Side-chain changes in a minibinder against a glutaredoxin domain-containing protein

The target is a glutaredoxin domain-containing protein from Bacillaceae.

Target sequence: MSGKNVVVYISENNSQCKKLMNEMDKWDISYDTKNVTQNTEYMKELQDQGIYGTPATFIEDTREVILGFQKSKIKYALGINSVNFSEFGSSYYNENY

Starting minibinder: SAEIMARVKARVKAFKKEMAALQKKAGVKLSKKHLKTIADFFEEIVLDQLNNPETTEKELDEMRQTFLRFVEFALARRKEELAAAAGN

Folding the sequences together gives this model.
């Protein structure tokens, strides 16, 4: 179980953001959201880092930004070990996008 | 597949035209490097969306509009930068 600080930048009227938050809720992890539609300072923060879309997931200790709805990549970065890693084969490469 | 790649390319081309229209409306331009960065990111997301057979046209439109809002904001910031450099 990870105690990592997770921040997800989201937009209103964006189904990928909603889907990602629903999945993260199922994982029973704590995360904060920054809604760029409600506060343009959050949009400025993303653009200053060269990021021009949402969802964008920041995990405190990896410095990696995970763009879009990439649930497998986010789970791996969080150390959520509920899986058989036998799926590491060719299908893993397609899901990791 | 060749069909998916054709759809991606068509959507990216249309998106680039939309960015050009936004630049004209705002009266300022983003740099070529800036525009390429935005278009490359858009292309990656659209490719991911189209490789998922459950993706709807509504979802594609929602994501496109999200990117366009980011472009509008970037143009507004650029306009403020130019105004500051010119006399403030």
């Amino acid at each position: 179980m990870s105690g990592k600080n997770v921040v997800v930048y989201i937009s209103e009227n964006n189904s990928q953001c909603k889907k990602l938050m629903n999945e993260m809720d199922k994982w029973d992890i704590s995360y904060d959201t920054k809604n760029v539609t409600q506060n343009t300072e959050y949009m400025k923060e993303l653009q200053d880092q060269g990021i021009y879309g949402t969802p964008a997931t920041f995990i405190e200790d990896t410095r990696e930004v995970i763009l879009g709805f990439q649930k497998s990549k986010i789970k791996y970065a969080l150390g959520i070990n509920s899986v058989n890693f036998s799926e590491f084969g060719s299908s893993y490469y397609n899901e990791n996008y | 597949s060749a069909e998916i790649m054709a759809r991606v390319k068509a959507r990216v081309k249309a998106f680039k035209k939309e960015m050009a229209a936004l630049q004209k409306k705002a009266g300022v331009k983003l740099s070529k490097k800036h525009l390429k960065t935005i278009a490359d990111f858009f292309e990656e997301i659209v490719l991911d969306q189209l490789n998922n057979p459950e993706t709807t046209e509504k979802e594609l439109d929602e994501m496109r509009q999200t990117f366009l809002r980011f472009v509008e904001f970037a143009l507004a910031r650029r306009k403020e930068e130019l105004a500051a450099a010119a006399g403030n």

However plausible they seem, the structures and binding effects described here are all computed, not measured.

The first mutant, E43->K, is predicted to bind about as well as the starting design. Position 43 lies in the binder's second helix, and neither glutamate nor lysine keeps a steady contact with the target, which probably explains why reversing the charge matters so little. The starting design remains the running best.

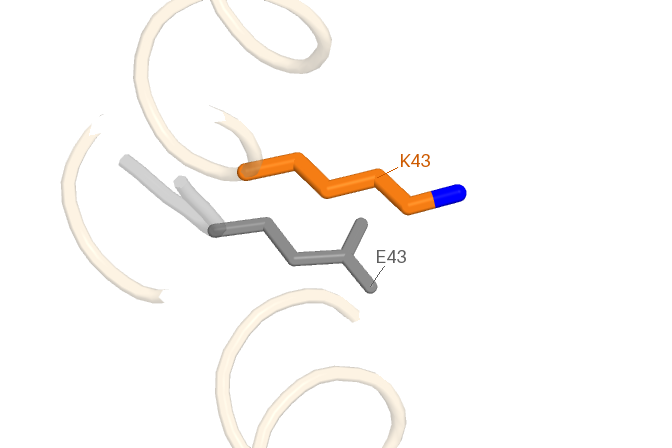
E43->K, with the old side chain gray and the new one orange; target residues, blue in close-ups, are too distant to appear here. Here and below, any dashes link polar atoms that lie close in one sampled model; the discussion ignores those that don't recur across predictions.

With Q49->M, also in the second helix, the design is predicted to bind far better. The glutamine only grazes target Q16, whereas methionine settles against it. A flexible, nonpolar side chain may cover the methylene groups of Q16 well, without the cost of taking a binder amide out of water. This mutant becomes the running best.

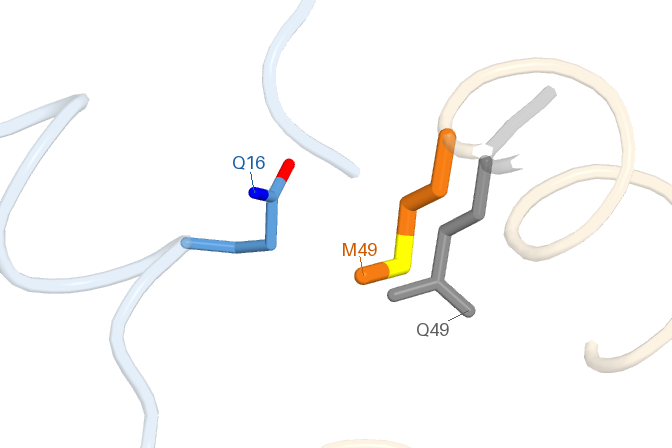
Q49->M beside target Q16.

H34->T is predicted to bind better. In the second helix, histidine lies against target Y52 and hydrogen-bonds to it, while threonine keeps the packing and gives up the bond. That bond is apparently dispensable. The smaller residue may sit more easily beside the ring, although the contacts alone do not explain the gain. T34 is carried forward with M49.

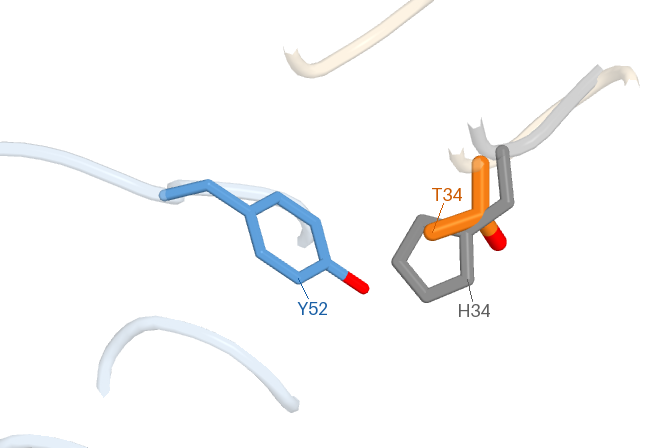
H34->T beside target Y52.

The double mutant T34->W + R77->D is predicted to bind worse than the running best. Tryptophan still rests on target Y52. In the third helix, arginine had formed a salt bridge with target D48, hydrogen-bonded to target Q47 and lain along target K44; the short aspartate merely brushes K44. Binder F73 also loses touch with target T40 and Q47. Replacing a salt bridge with a negative charge near an acidic residue is a likely cause, but the bulky tryptophan could contribute. Neither mutation is kept.

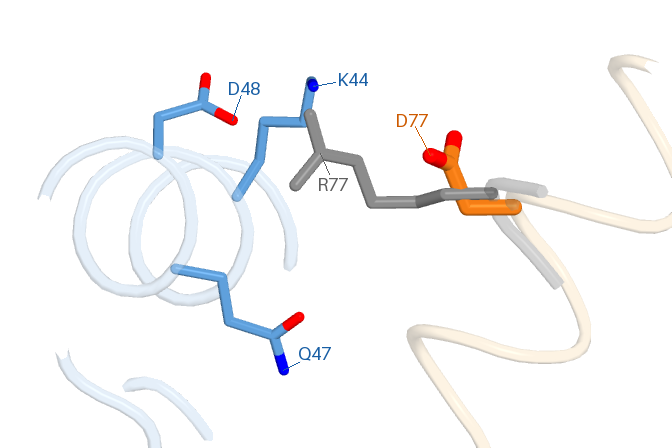
R77->D with target K44, Q47 and D48.

For T34->N + E62->L, predicted binding is far worse, and the pair is dropped. Asparagine makes only glancing contact with target Y52. The glutamate, in the third helix, had lain against target N13 and hydrogen-bonded to the backbone of target S15; leucine cannot form that bond and scarcely reaches N13. Binder R77 also draws away from target K44. A hydrophobic group plausibly suits this polar patch poorly, though the two mutations cannot be judged separately.

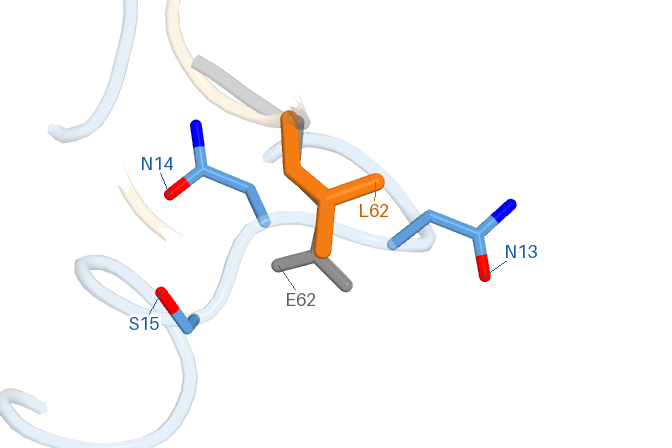
E62->L with target N13, N14 and S15.

F73->W, in the third helix, is predicted to bind far worse. Tryptophan meets the same target residues as phenylalanine, namely T40, M43, K44 and Q47, and the visible loss is the packing of binder R77 against target K44. That hardly accounts for so large an effect. One possibility is that the larger ring crowds the space it shares with binder F70 and R77. Phenylalanine stays.

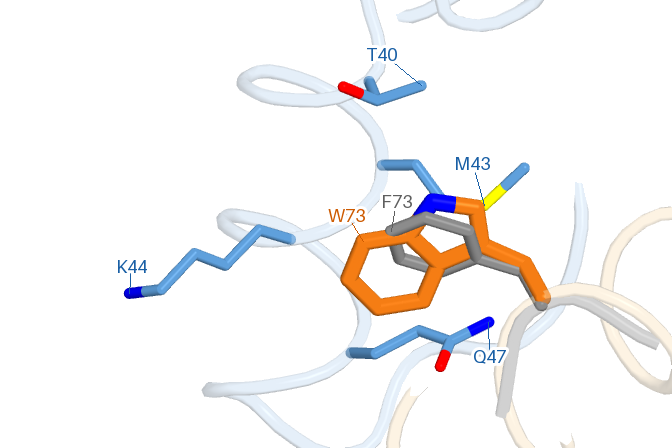
F73->W against target T40, M43, K44 and Q47.

Combining F41->Q + I45->V in the second helix gives a mutant predicted to bind better. Phenylalanine had covered target I51, Y52, G53 and L67. Glutamine retains the L67 contact and hydrogen-bonds to the backbone of target G50 and Y52, while valine fits against L67, which isoleucine only skimmed. Nearby, binder E44 gains a hydrogen bond to target Q70 and a salt bridge with target K73, and binder D48 comes to rest on Q70. Loops often leave backbone groups free for an amide to pair with, which may be the advantage here, but neither mutation is tested alone. Both enter the running best.

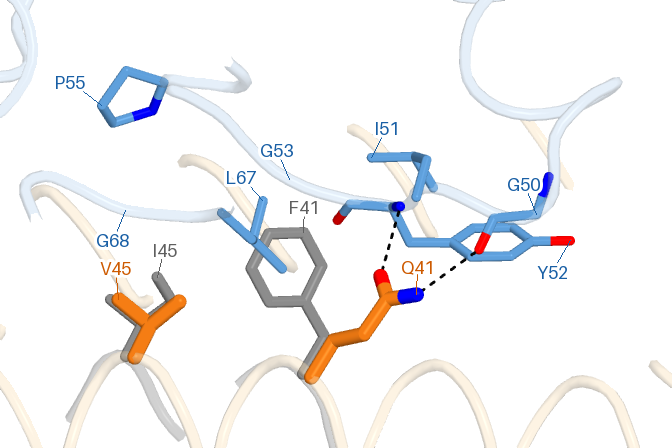
F41->Q + I45->V with target residues including G50, I51, Y52, G53 and L67.

E44->S leaves predicted binding about the same. Serine, in the second helix, makes neither the hydrogen bond to target Q70 nor the salt bridge with target K73, and binder D48 loses its contact with Q70 as well. Such polar pairings may gain little over the interactions the same groups have with water. The running best keeps E44.

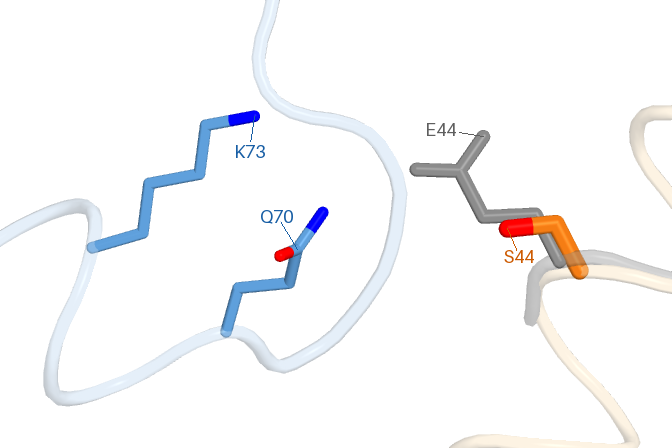
E44->S with target Q70 and K73.

The third-helix mutant E59->Q + F70->G is predicted to bind much like the running best. Glutamine gives up the salt bridge with target K19 and most of the contact with target S15. Glycine removes a ring that touched target V36, M43, L46, Q47, Y52, G53 and T54, leaving only the hydrogen bond from its backbone to Q47. Binder Q41 picks up target I51, while binder F73 loses Q47. The contacts do not explain why so much packing can go at no apparent cost. The pair is not adopted.

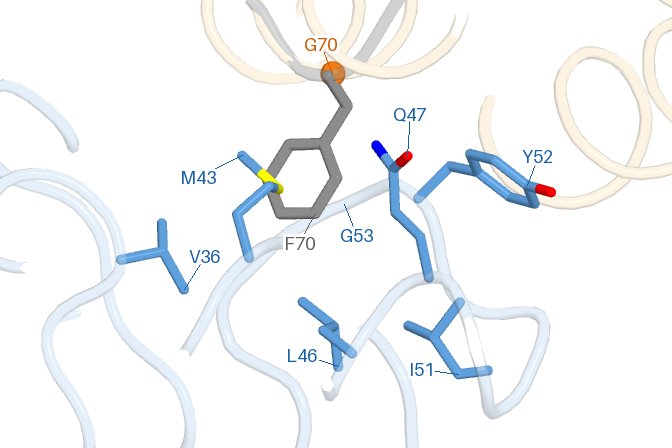
F70->G with target residues including V36, M43, L46, Q47 and Y52.

When the mutation is F70->Y, the design is predicted to bind worse. Tyrosine keeps most of the ring's contacts and adds hydrogen bonds to target S11 and T54, but no longer meets target L46. Binder E59 and E62 also lose packing with target S15 and N14, respectively. Accommodating the hydroxyl may shift the third helix enough to outweigh the new bonds. F70 is retained.

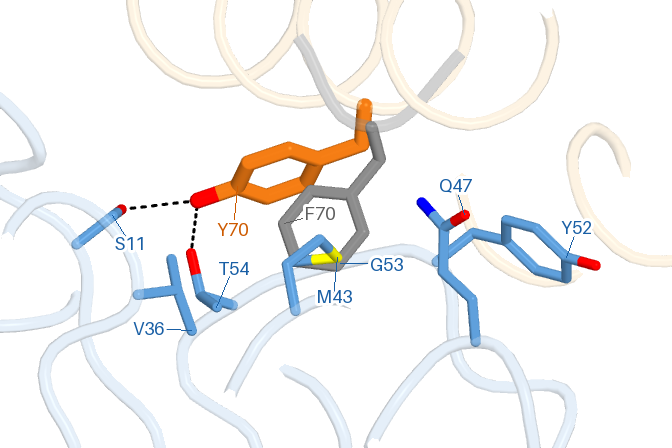
F70->Y with target residues including S11, V36, M43 and T54.

T34->K makes no appreciable difference to predicted binding. Lysine lies against target Y52 as threonine does, presumably through the hydrocarbon part of its side chain. Position 34 therefore need not be small, and size alone is unlikely to explain the advantage of threonine over histidine. The running best is unchanged.

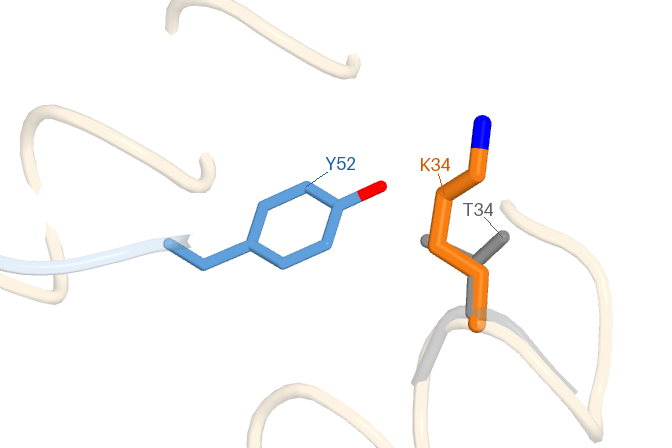
T34->K next to target Y52.

F70->I + F73->W is predicted to bind about as well as the running best. Isoleucine holds on to target M43, Q47, Y52 and G53 but not V36, L46 or T54, and tryptophan contacts target M43, K44 and Q47. Since W73 alone was strongly unfavorable, a smaller neighbor one helical turn away may be making room for it. The comparison is imperfect, because binder positions 41 and 45 have also changed in the meantime. Both phenylalanines stay.

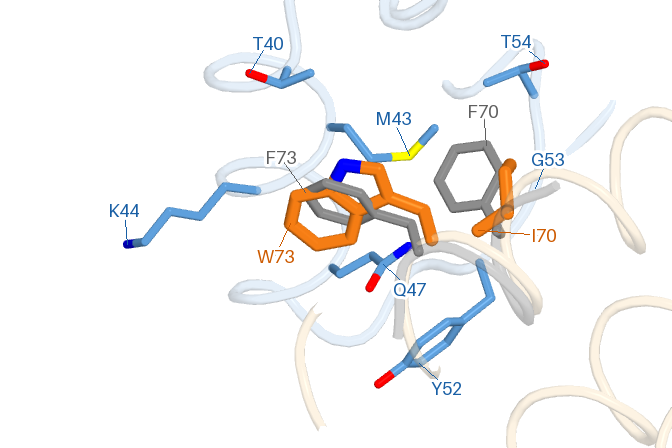
F70->I + F73->W with target residues including M43, K44, Q47 and Y52.

The mutant M63->N + F70->Y is predicted to bind worse and is set aside. Methionine in the third helix had leaned on target Q16, whereas asparagine finds no lasting partner. Tyrosine again bonds to target S11 and T54, and binder E62 and T66 lose their contacts with target N14. Tyrosine alone already lowers predicted binding, so the cost of losing M63, if any, remains unclear.

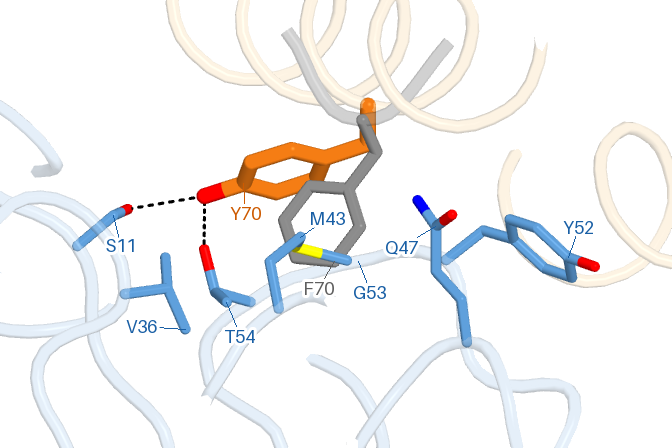
F70->Y in the double mutant, with target residues including S11, Q47, Y52 and T54.

Predicted binding holds steady with D48->N in the binder's second helix. The aspartate's packing against target Q70 gives way to a hydrogen bond from asparagine to the backbone of target F69, and the salt bridge between binder E44 and target K73 disappears. These changes may offset each other, or this part of the interface may contribute little, as E44->S suggests. The mutation is not carried forward.

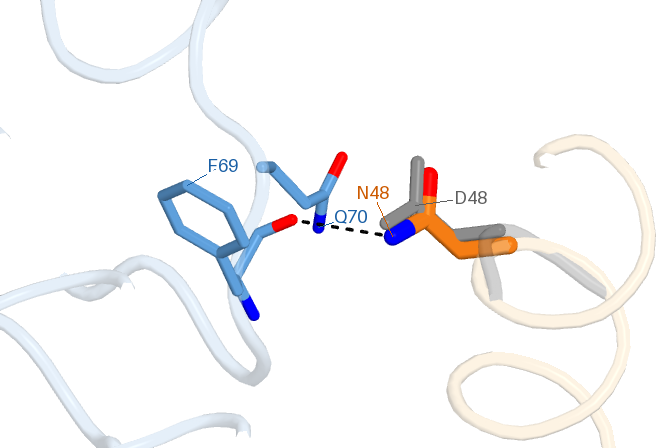
Binder D48->N with target F69 and Q70.

Q41->I + T66->M is predicted to bind far worse. Isoleucine still touches target L67, but its side chain cannot hydrogen-bond to the backbone of target G50 and Y52. In the third helix, methionine trades the threonine's hydrogen bond to target N14 for packing against target G53 and T54. Binder V45, D48 and E62 lose their respective contacts with target L67, Q70 and N14. Both mutations put a nonpolar group where a hydrogen bond had been, and either or both could be responsible. Neither is kept.

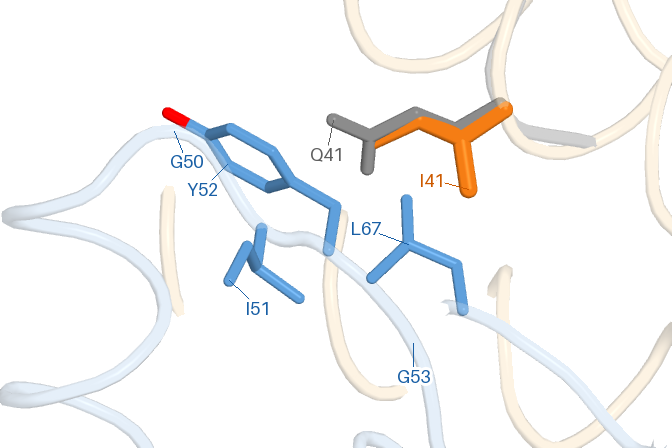
Q41->I with target G50, I51, Y52, G53 and L67.

With R69->Y + F73->L in the third helix, the design is predicted to bind neither better nor worse. Tyrosine rests on target M43, which arginine hardly reached. Leucine keeps target M43, K44 and Q47 but loses T40, and binder R77 gains a hydrogen bond to Q47. The added ring may compensate for the smaller residue at 73, or leucine may simply suffice. The running best stands.

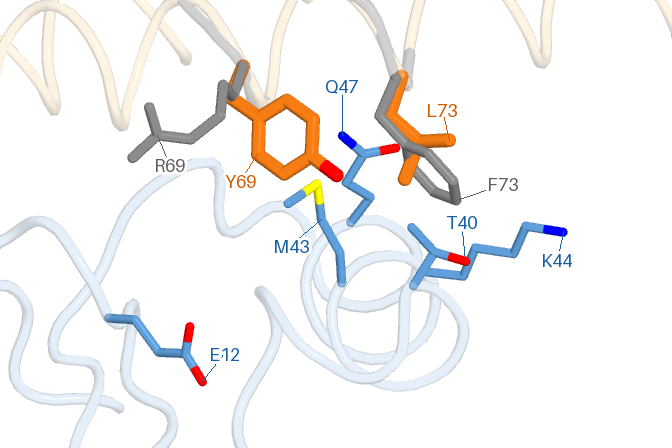
R69->Y + F73->L with target E12, T40, M43, K44 and Q47.

E62->D is predicted to bind about equally well. Shorter by one methylene, aspartate loses the hydrogen bonds to target S15 and only brushes target N13 and N14. Those bonds thus seem inessential, and any harm from the earlier leucine more likely reflects its nonpolar character than their loss. E62 remains.

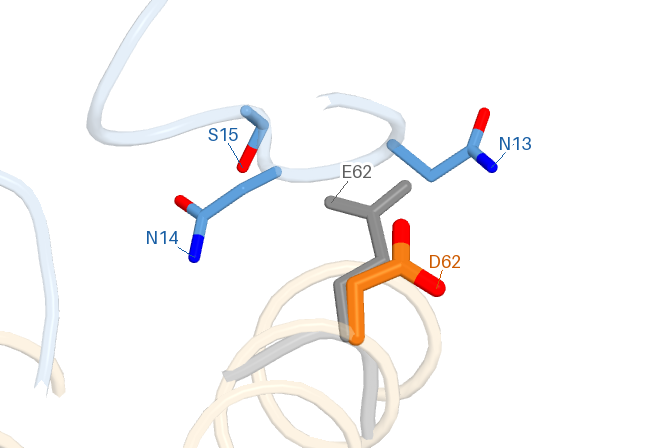
E62->D with target N13, N14 and S15.

The best design overall carries H34->T + F41->Q + I45->V + Q49->M. It is predicted to bind far better than the starting design, and its interface is modelled with confidence.

Final sequence: SAEIMARVKARVKAFKKEMAALQKKAGVKLSKKTLKTIADQFEEVVLDMLNNPETTEKELDEMRQTFLRFVEFALARRKEELAAAAGN

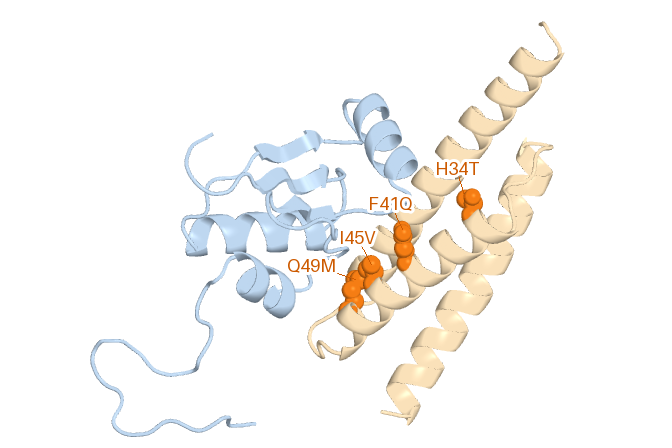
The whole final complex, with the target pale blue, the binder pale orange and the side chains that differ from the start as orange spheres.

The predictions favor a binder that meets this target with its second and third helices. On the second, the clearest preference is for methionine at 49, against target Q16. Threonine or lysine serves at 34, beside target Y52. Glutamine at 41, bonding to the backbone of target G50 and Y52, is favored together with valine at 45, against target L67. Binder positions 43, 44 and 48 tolerate the substitutions tried.

On the third helix, the predictions support phenylalanines at 70 and 73, facing target M43 and Q47, although smaller residues are accepted in some pairings. They also lean toward an acidic residue at 62 near target N13 to S15, threonine at 66 for target N14, and arginine at 77 for target D48, with the caution that the losses at these positions all come from double mutants. They disfavor tyrosine at 70, tryptophan at 73 while F70 is present, and combinations that put hydrophobic side chains in place of the polar ones at 41, 62 and 66.